Designing a minibinder against the phosphocarrier protein HPr

A surface that mixes greasy side chains with a positive charge and exposed backbone groups poses a chemical problem: a binder must cover the nonpolar parts while making up for the water it strips from the polar ones. The target here, the phosphocarrier protein HPr from Bacillota, presents such a surface. All structures and binding outcomes below come from computation, not measurement.

Target sequence: MVEKVFTVKNPTGLHARPATLLVQKASSFPCEITIVKGDKQVNAKSIMGIMSLGVRQGDEIKVVVNGENEDEALQAIGEILESEHE

Starting binder: SLSRKEKKRKLKDVMVERGDKVKAAKQAGKSLKELDKLITESLLTAVKVGDEAFADEPDSTLDRAADRFQAMLMNLVSGGVEEKVDDIMKLFQ

Predicted starting complex, target first:
């Protein structure tokens, strides 16, 4: 099990377009992936869950990964969270 | 190479088709987990088509369209008032 805190750099936060990309990437991994913001945590493979967090630019988000390919999954999810829109 | 009119039609057709699928699944009594998966697939499909068709549009336009489509799909599931796809497509005029 691995975990890391990322700062969301996307100007729109995790609105529908970037949230969809995050869920798709998370779903490509067999491991359990949890997104944590404050007191709330959701399954990273659920679009309804991700959107319910209300993630905005500059928010600190903890990603907890447990299972096969956990290090690769953590890195991939972190890259999406810290991606800047060009 | 598709014209702008053809690109708008392609995205509209995708949004209508995916909206109809979500509505049908809700009416069939599908679980929230099944609806969540269908909404995810529907958003991904529309985002991919929109990004490909309107690469020259500002990201803010594409983001707004995706947000409104996501809200439309959620309203289909929750029984709220749904925005029409035609109104979303006005963002691309």
């Amino acid at each position: 099990m691995v975990e890391k805190v990322f700062t969301v750099k996307n100007p729109t936060g995790l609105h529908a377009r970037p949230a969809t990309l995050l869920v798709q990437k998370a779903s490509s991994f067999p491991c359990e992936i949890t997104i944590v913001k404050g007191d709330k945590q959701v399954n990273a493979k659920s679009i309804m869950g991700i959107m319910s967090l209300g993630v905005r630019q500059g928010d600190e988000i903890k990603v907890v990964v447990n299972g096969e390919n956990e290090d690769e999954a953590l890195q991939a999810i972190g890259e999406i969270l810290e991606s800047e829109h060009e | 190479s598709l014209s702008r009119k053809e690109k708008k039609r392609k995205l509209k057709d995708v949004m209508v088709e995916r909206g109809d699928k979500v509505k049908a699944a809700k009416q069939a009594g599908k679980s929230l987990k099944e609806l969540d998966k269908l909404i995810t697939e529907s958003l991904l499909t529309a985002v991919k088509v929109g990004d490909e068709a309107f690469a020259d549009e500002p990201d803010s336009t594409l983001d707004r369209a995706a947000d409104r489509f996501q809200a439309m799909l959620m309203n289909l599931v929750s029984g709220g008032v749904e925005e029409k796809v035609d109104d979303i497509m006005k963002l691309f005029q």

The binder meets HPr with its second and third helices. Each variant is made from the baseline, the best design so far, and compared with it.

What does D59H, in the binder's third helix, do?

Prediction: The mutation is computed to be about neutral. Asp59 forms a salt bridge with target Arg17, whereas histidine only grazes target Arg17, His85 and Glu86. This bridge appears dispensable, and the baseline stands.

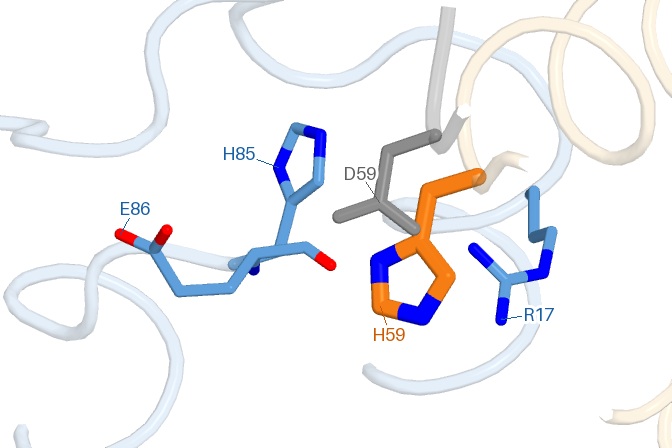
D59H with target Arg17, His85 and Glu86, showing the old side chain in gray, the new one in orange and target residues in blue. Throughout, dashed lines are the polar contacts of just the one model drawn; a bond that most other predictions lack is treated as absent in the text.

How does V47M, in the second helix, fare?

Prediction: It is predicted to boost binding greatly and becomes the baseline. Val47 touches only target Arg17, while methionine also reaches Thr20 and Leu21, probably covering more of that target helix with its longer chain. Elsewhere, binder Val77 gains contact with target Met48, binder Thr40 loses target Ile47, and binder Asp59 loses its salt bridge.

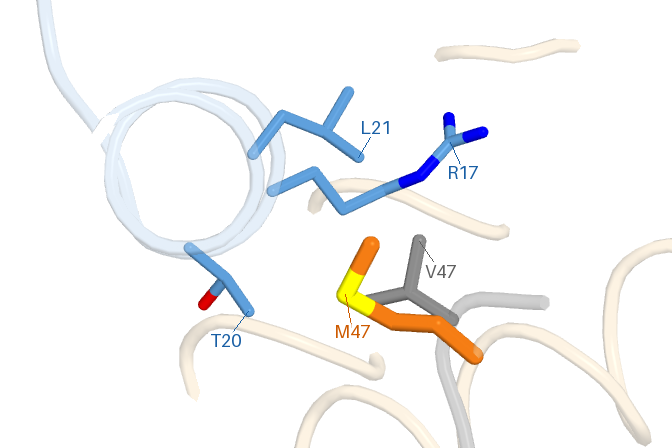
V47M beside target Arg17, Thr20 and Leu21.

What follows from D67Y, in the third helix?

Prediction: This variant is computed to be strongly unfavorable. Asp67 lies against target His15 and hydrogen-bonds to the backbone of target Ala16. Tyrosine merely brushes target Ala16 and Met51, suggesting that its ring cannot replace a short hydrogen-bond acceptor. Asp67 stays.

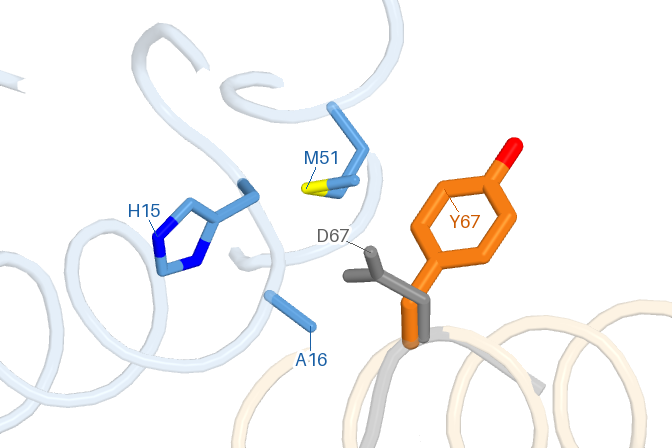
D67Y with target His15, Ala16 and Met51.

What is the effect of Q70L, one turn further along?

Prediction: The change is computed to be favorable and is carried forward. Leucine keeps glutamine's contacts with target Ala16 and Met51 and adds target Ile47, nonpolar neighbors that likely suit a hydrocarbon better than an amide. Binder Ile39 gains target Met48 and binder Met74 gains target Met51, while binder Leu62 and Val77 lose target Arg17 and Met48, respectively.

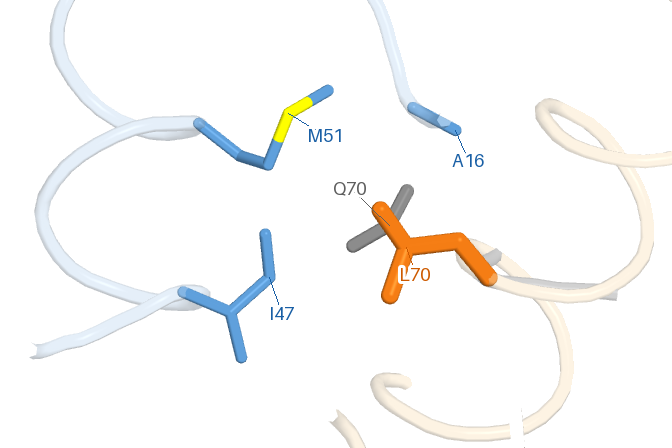
Q70L among target Ala16, Ile47 and Met51.

How does I39M, in the second helix, compare?

Prediction: Modelled binding hardly changes. Both side chains rest against target Ile47 and Met48, so the added length finds no new partner, and binder Met74 loses target Met51. The baseline keeps Ile39.

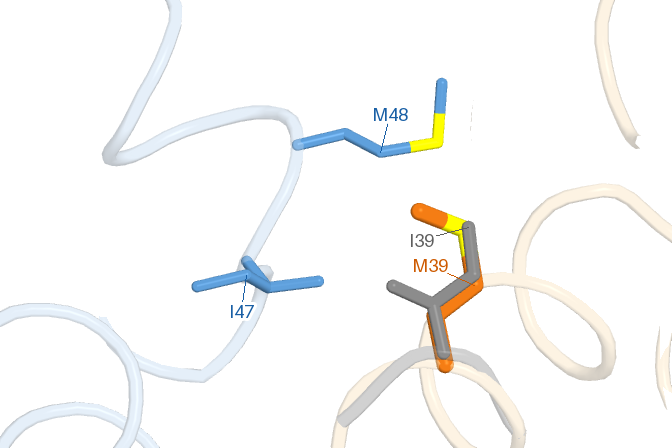
I39M beside target Ile47 and Met48.

What happens with D36P, also in the second helix?

Prediction: It is predicted to diminish binding sharply and is dropped. Asp36 contacts target Ser46 and Met48, hydrogen-bonding to that serine and to the backbone of target Ile47 and Met48. Proline retains only a nonpolar contact with Met48, which binder Ile39 no longer touches. The lost hydrogen bonds are the likely cause, and proline may also strain the helix.

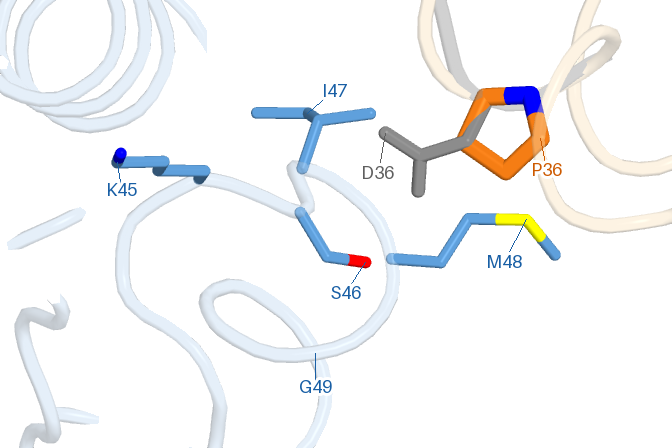
D36P with target residues Lys45 through Gly49.

What does T40V, in the same helix, change?

Prediction: The swap is computed to be roughly neutral. Replacing a hydroxyl with a methyl trades contact with target Val23 for contact with target Ile47, while binder Met47 loses target Leu21. The exchange seems to offer no net gain, and Thr40 remains.

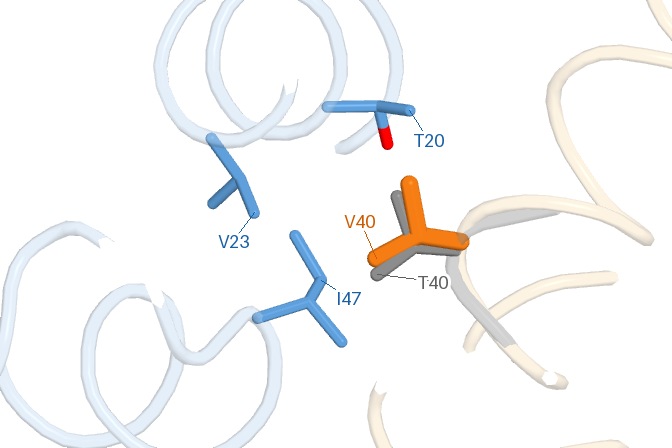
T40V with target Thr20, Val23 and Ile47.

How does the binder respond to D36Y?

Prediction: The mutation is computed to be highly unfavorable, so Asp36 stays. Tyrosine touches target Met48 but makes none of aspartate's hydrogen bonds. Binder Ile39 loses target Ile47 and Met48, and binder Leu44 replaces Met47 against target Leu21. That residues as different as proline and tyrosine both fare poorly points to the missing hydrogen bonds.

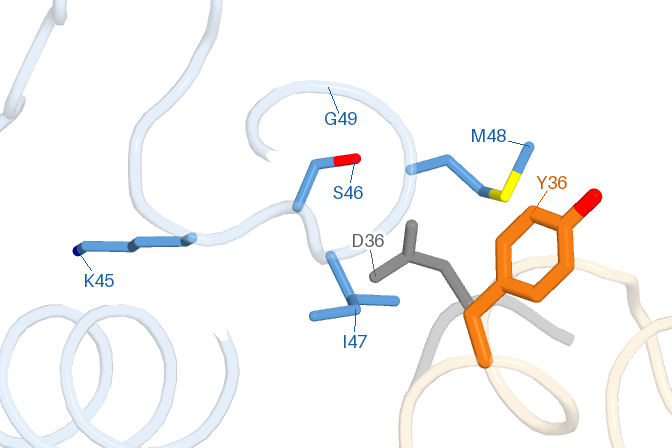
D36Y with target residues Lys45 through Gly49.

What comes of L43M, in the second helix?

Prediction: This variant is predicted to boost binding and becomes the baseline. Leu43 contacts target Ala16 and Thr20, whereas methionine contacts only Thr20. A flexible, unbranched chain may fit more easily, but the contacts do not explain the gain.

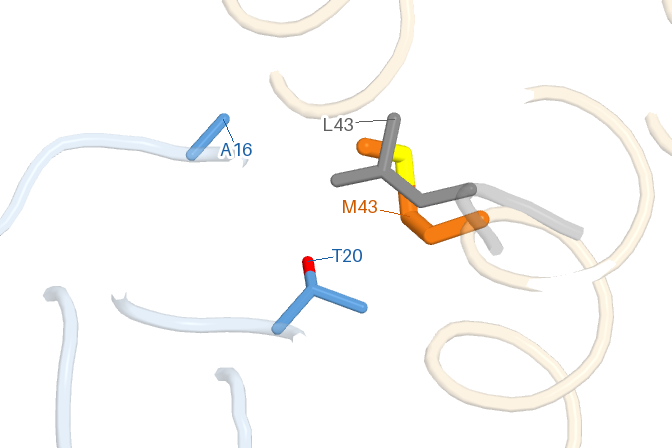
L43M beside target Ala16 and Thr20.

Back on the third helix, what does D67M do?

Prediction: It is predicted to diminish binding and is not kept. In this baseline, Asp67 hydrogen-bonds to both target His15 and the backbone of target Ala16. Methionine leans on Ala16 but makes neither bond. As with tyrosine, the loss of polar pairing probably accounts for the cost.

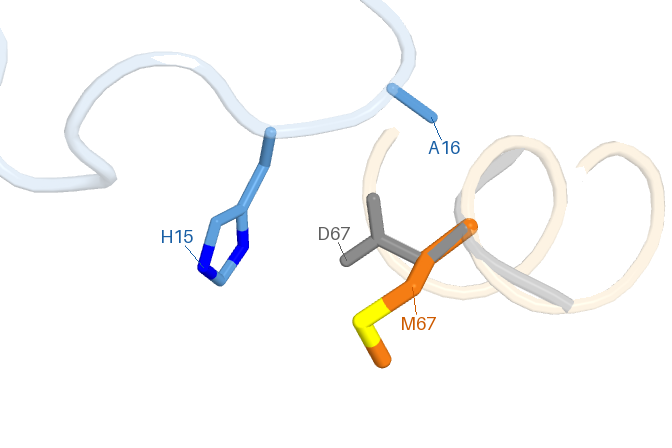
D67M with target His15 and Ala16.

And what of D67N?

Prediction: The computed effect is close to neutral. Asparagine loses the hydrogen bond to target His15 but still touches it, and it keeps the bond to the backbone of target Ala16. Tyrosine and methionine both lack that backbone bond, so it appears to be the one that matters. The baseline retains Asp67.

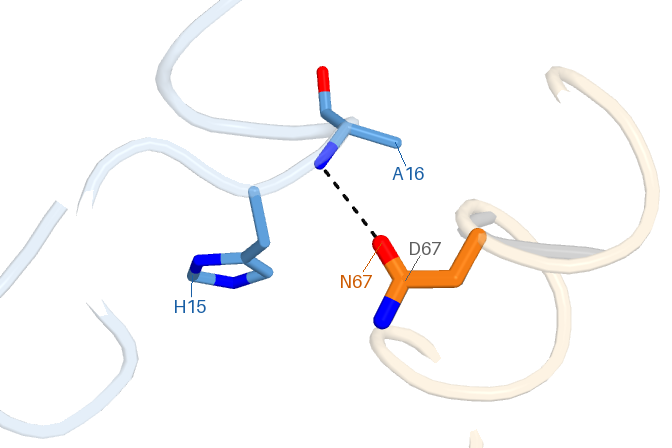
D67N with target His15 and Ala16.

How does D51Y, in the second helix, fare?

Prediction: Binding is predicted to stay about level, and Asp51 remains. Its salt bridge to target Arg17 gives way to a tyrosine lying against that arginine. Binder Ala66 loses contact with Arg17, but binder Asp59 regains its bridge, which may compensate.

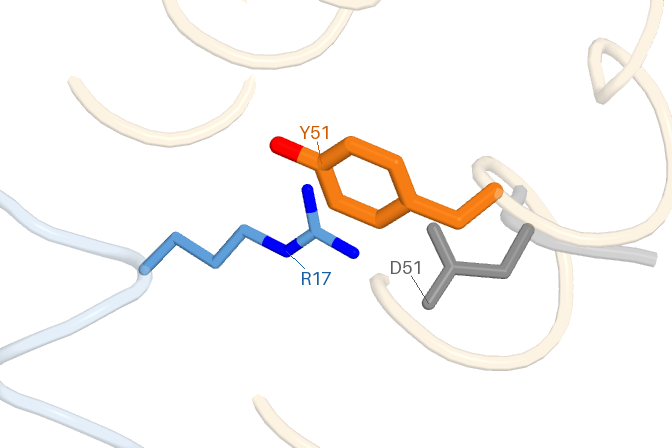
D51Y beside target Arg17.

What is the effect of D63E, in the third helix?

Prediction: It is computed to make little difference. Asp63 touches target His15 and forms a salt bridge with target Arg17, while the longer glutamate only skims target Arg17 and Glu86. This bridge also seems expendable, and the baseline is unchanged.

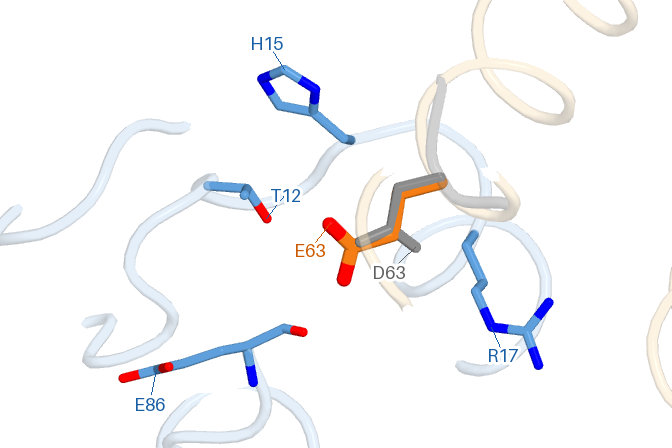
D63E with target Thr12, His15, Arg17 and Glu86.

What about D63Q, which removes the charge?

Prediction: This too is computed to be about neutral. Glutamine stays against target Arg17 without aspartate's salt bridge or its contact with target His15, suggesting that the position needs no charge. Asp63 is retained.

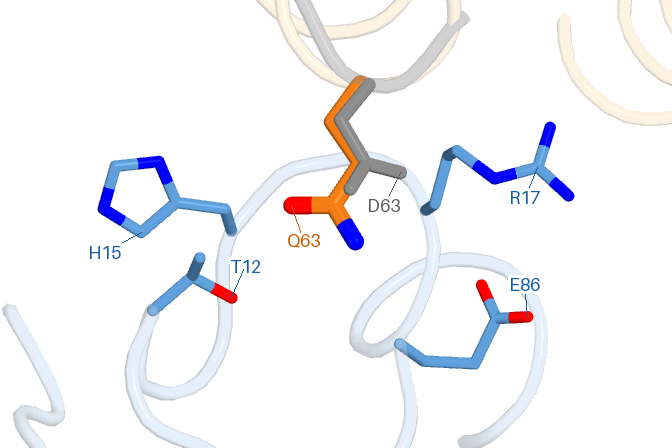
D63Q with target Thr12, His15, Arg17 and Glu86.

How does D59H behave on the present baseline?

Prediction: Predicted binding is again much the same. Asp59 now has no consistent target partner, and histidine makes only glancing contact with target Glu86. With little apparently lost or gained, the baseline stands.

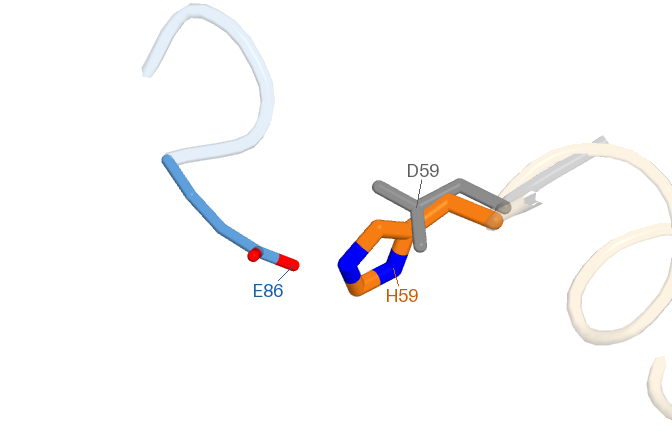
D59H near target Glu86.

What follows from A66D, in the third helix?

Prediction: The mutation is computed to be essentially neutral and is not adopted. Alanine's contact with target Arg17 becomes a salt bridge. The cost of desolvating another carboxylate near an already paired arginine may cancel the attraction.

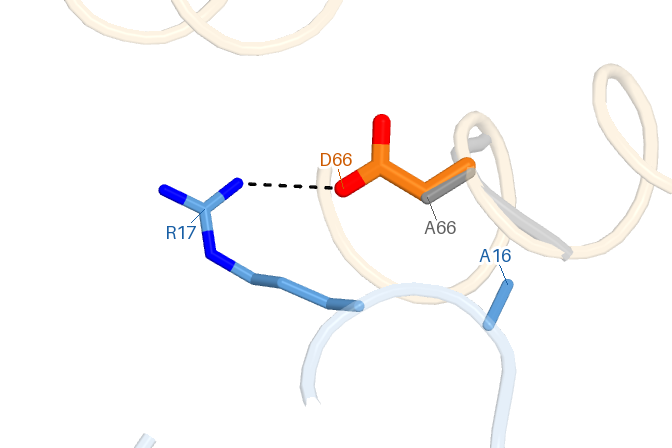
A66D with target Ala16 and Arg17.

The best design overall is V47M/Q70L/L43M. It is predicted to bind far better than the starting binder, and its interface is modelled with confidence.

Final binder: SLSRKEKKRKLKDVMVERGDKVKAAKQAGKSLKELDKLITESMLTAMKVGDEAFADEPDSTLDRAADRFLAMLMNLVSGGVEEKVDDIMKLFQ

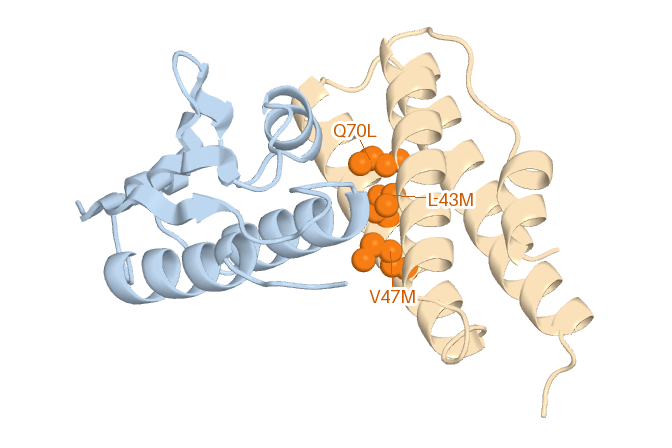
The final complex, with the target in pale blue, the binder in pale orange and the side chains changed by V47M/Q70L/L43M as orange spheres.

The predictions favor a binder with two compact polar anchors. Binder Asp36 hydrogen-bonds to target Ser46 and the backbone of Ile47 and Met48, while aspartate or asparagine at binder position 67 bonds to the backbone of target Ala16. Alongside these, they favor nonpolar side chains: binder Met47 across target Arg17, Thr20 and Leu21, binder Leu70 among target Ala16, Ile47 and Met51, and binder Met43 against target Thr20.

The substitutions to avoid are those that remove the anchoring bonds, namely proline or tyrosine at binder position 36 and tyrosine or methionine at 67. Conservative swaps at binder positions 39 and 40, and adding or removing a single acidic partner for target Arg17, are predicted to change binding little.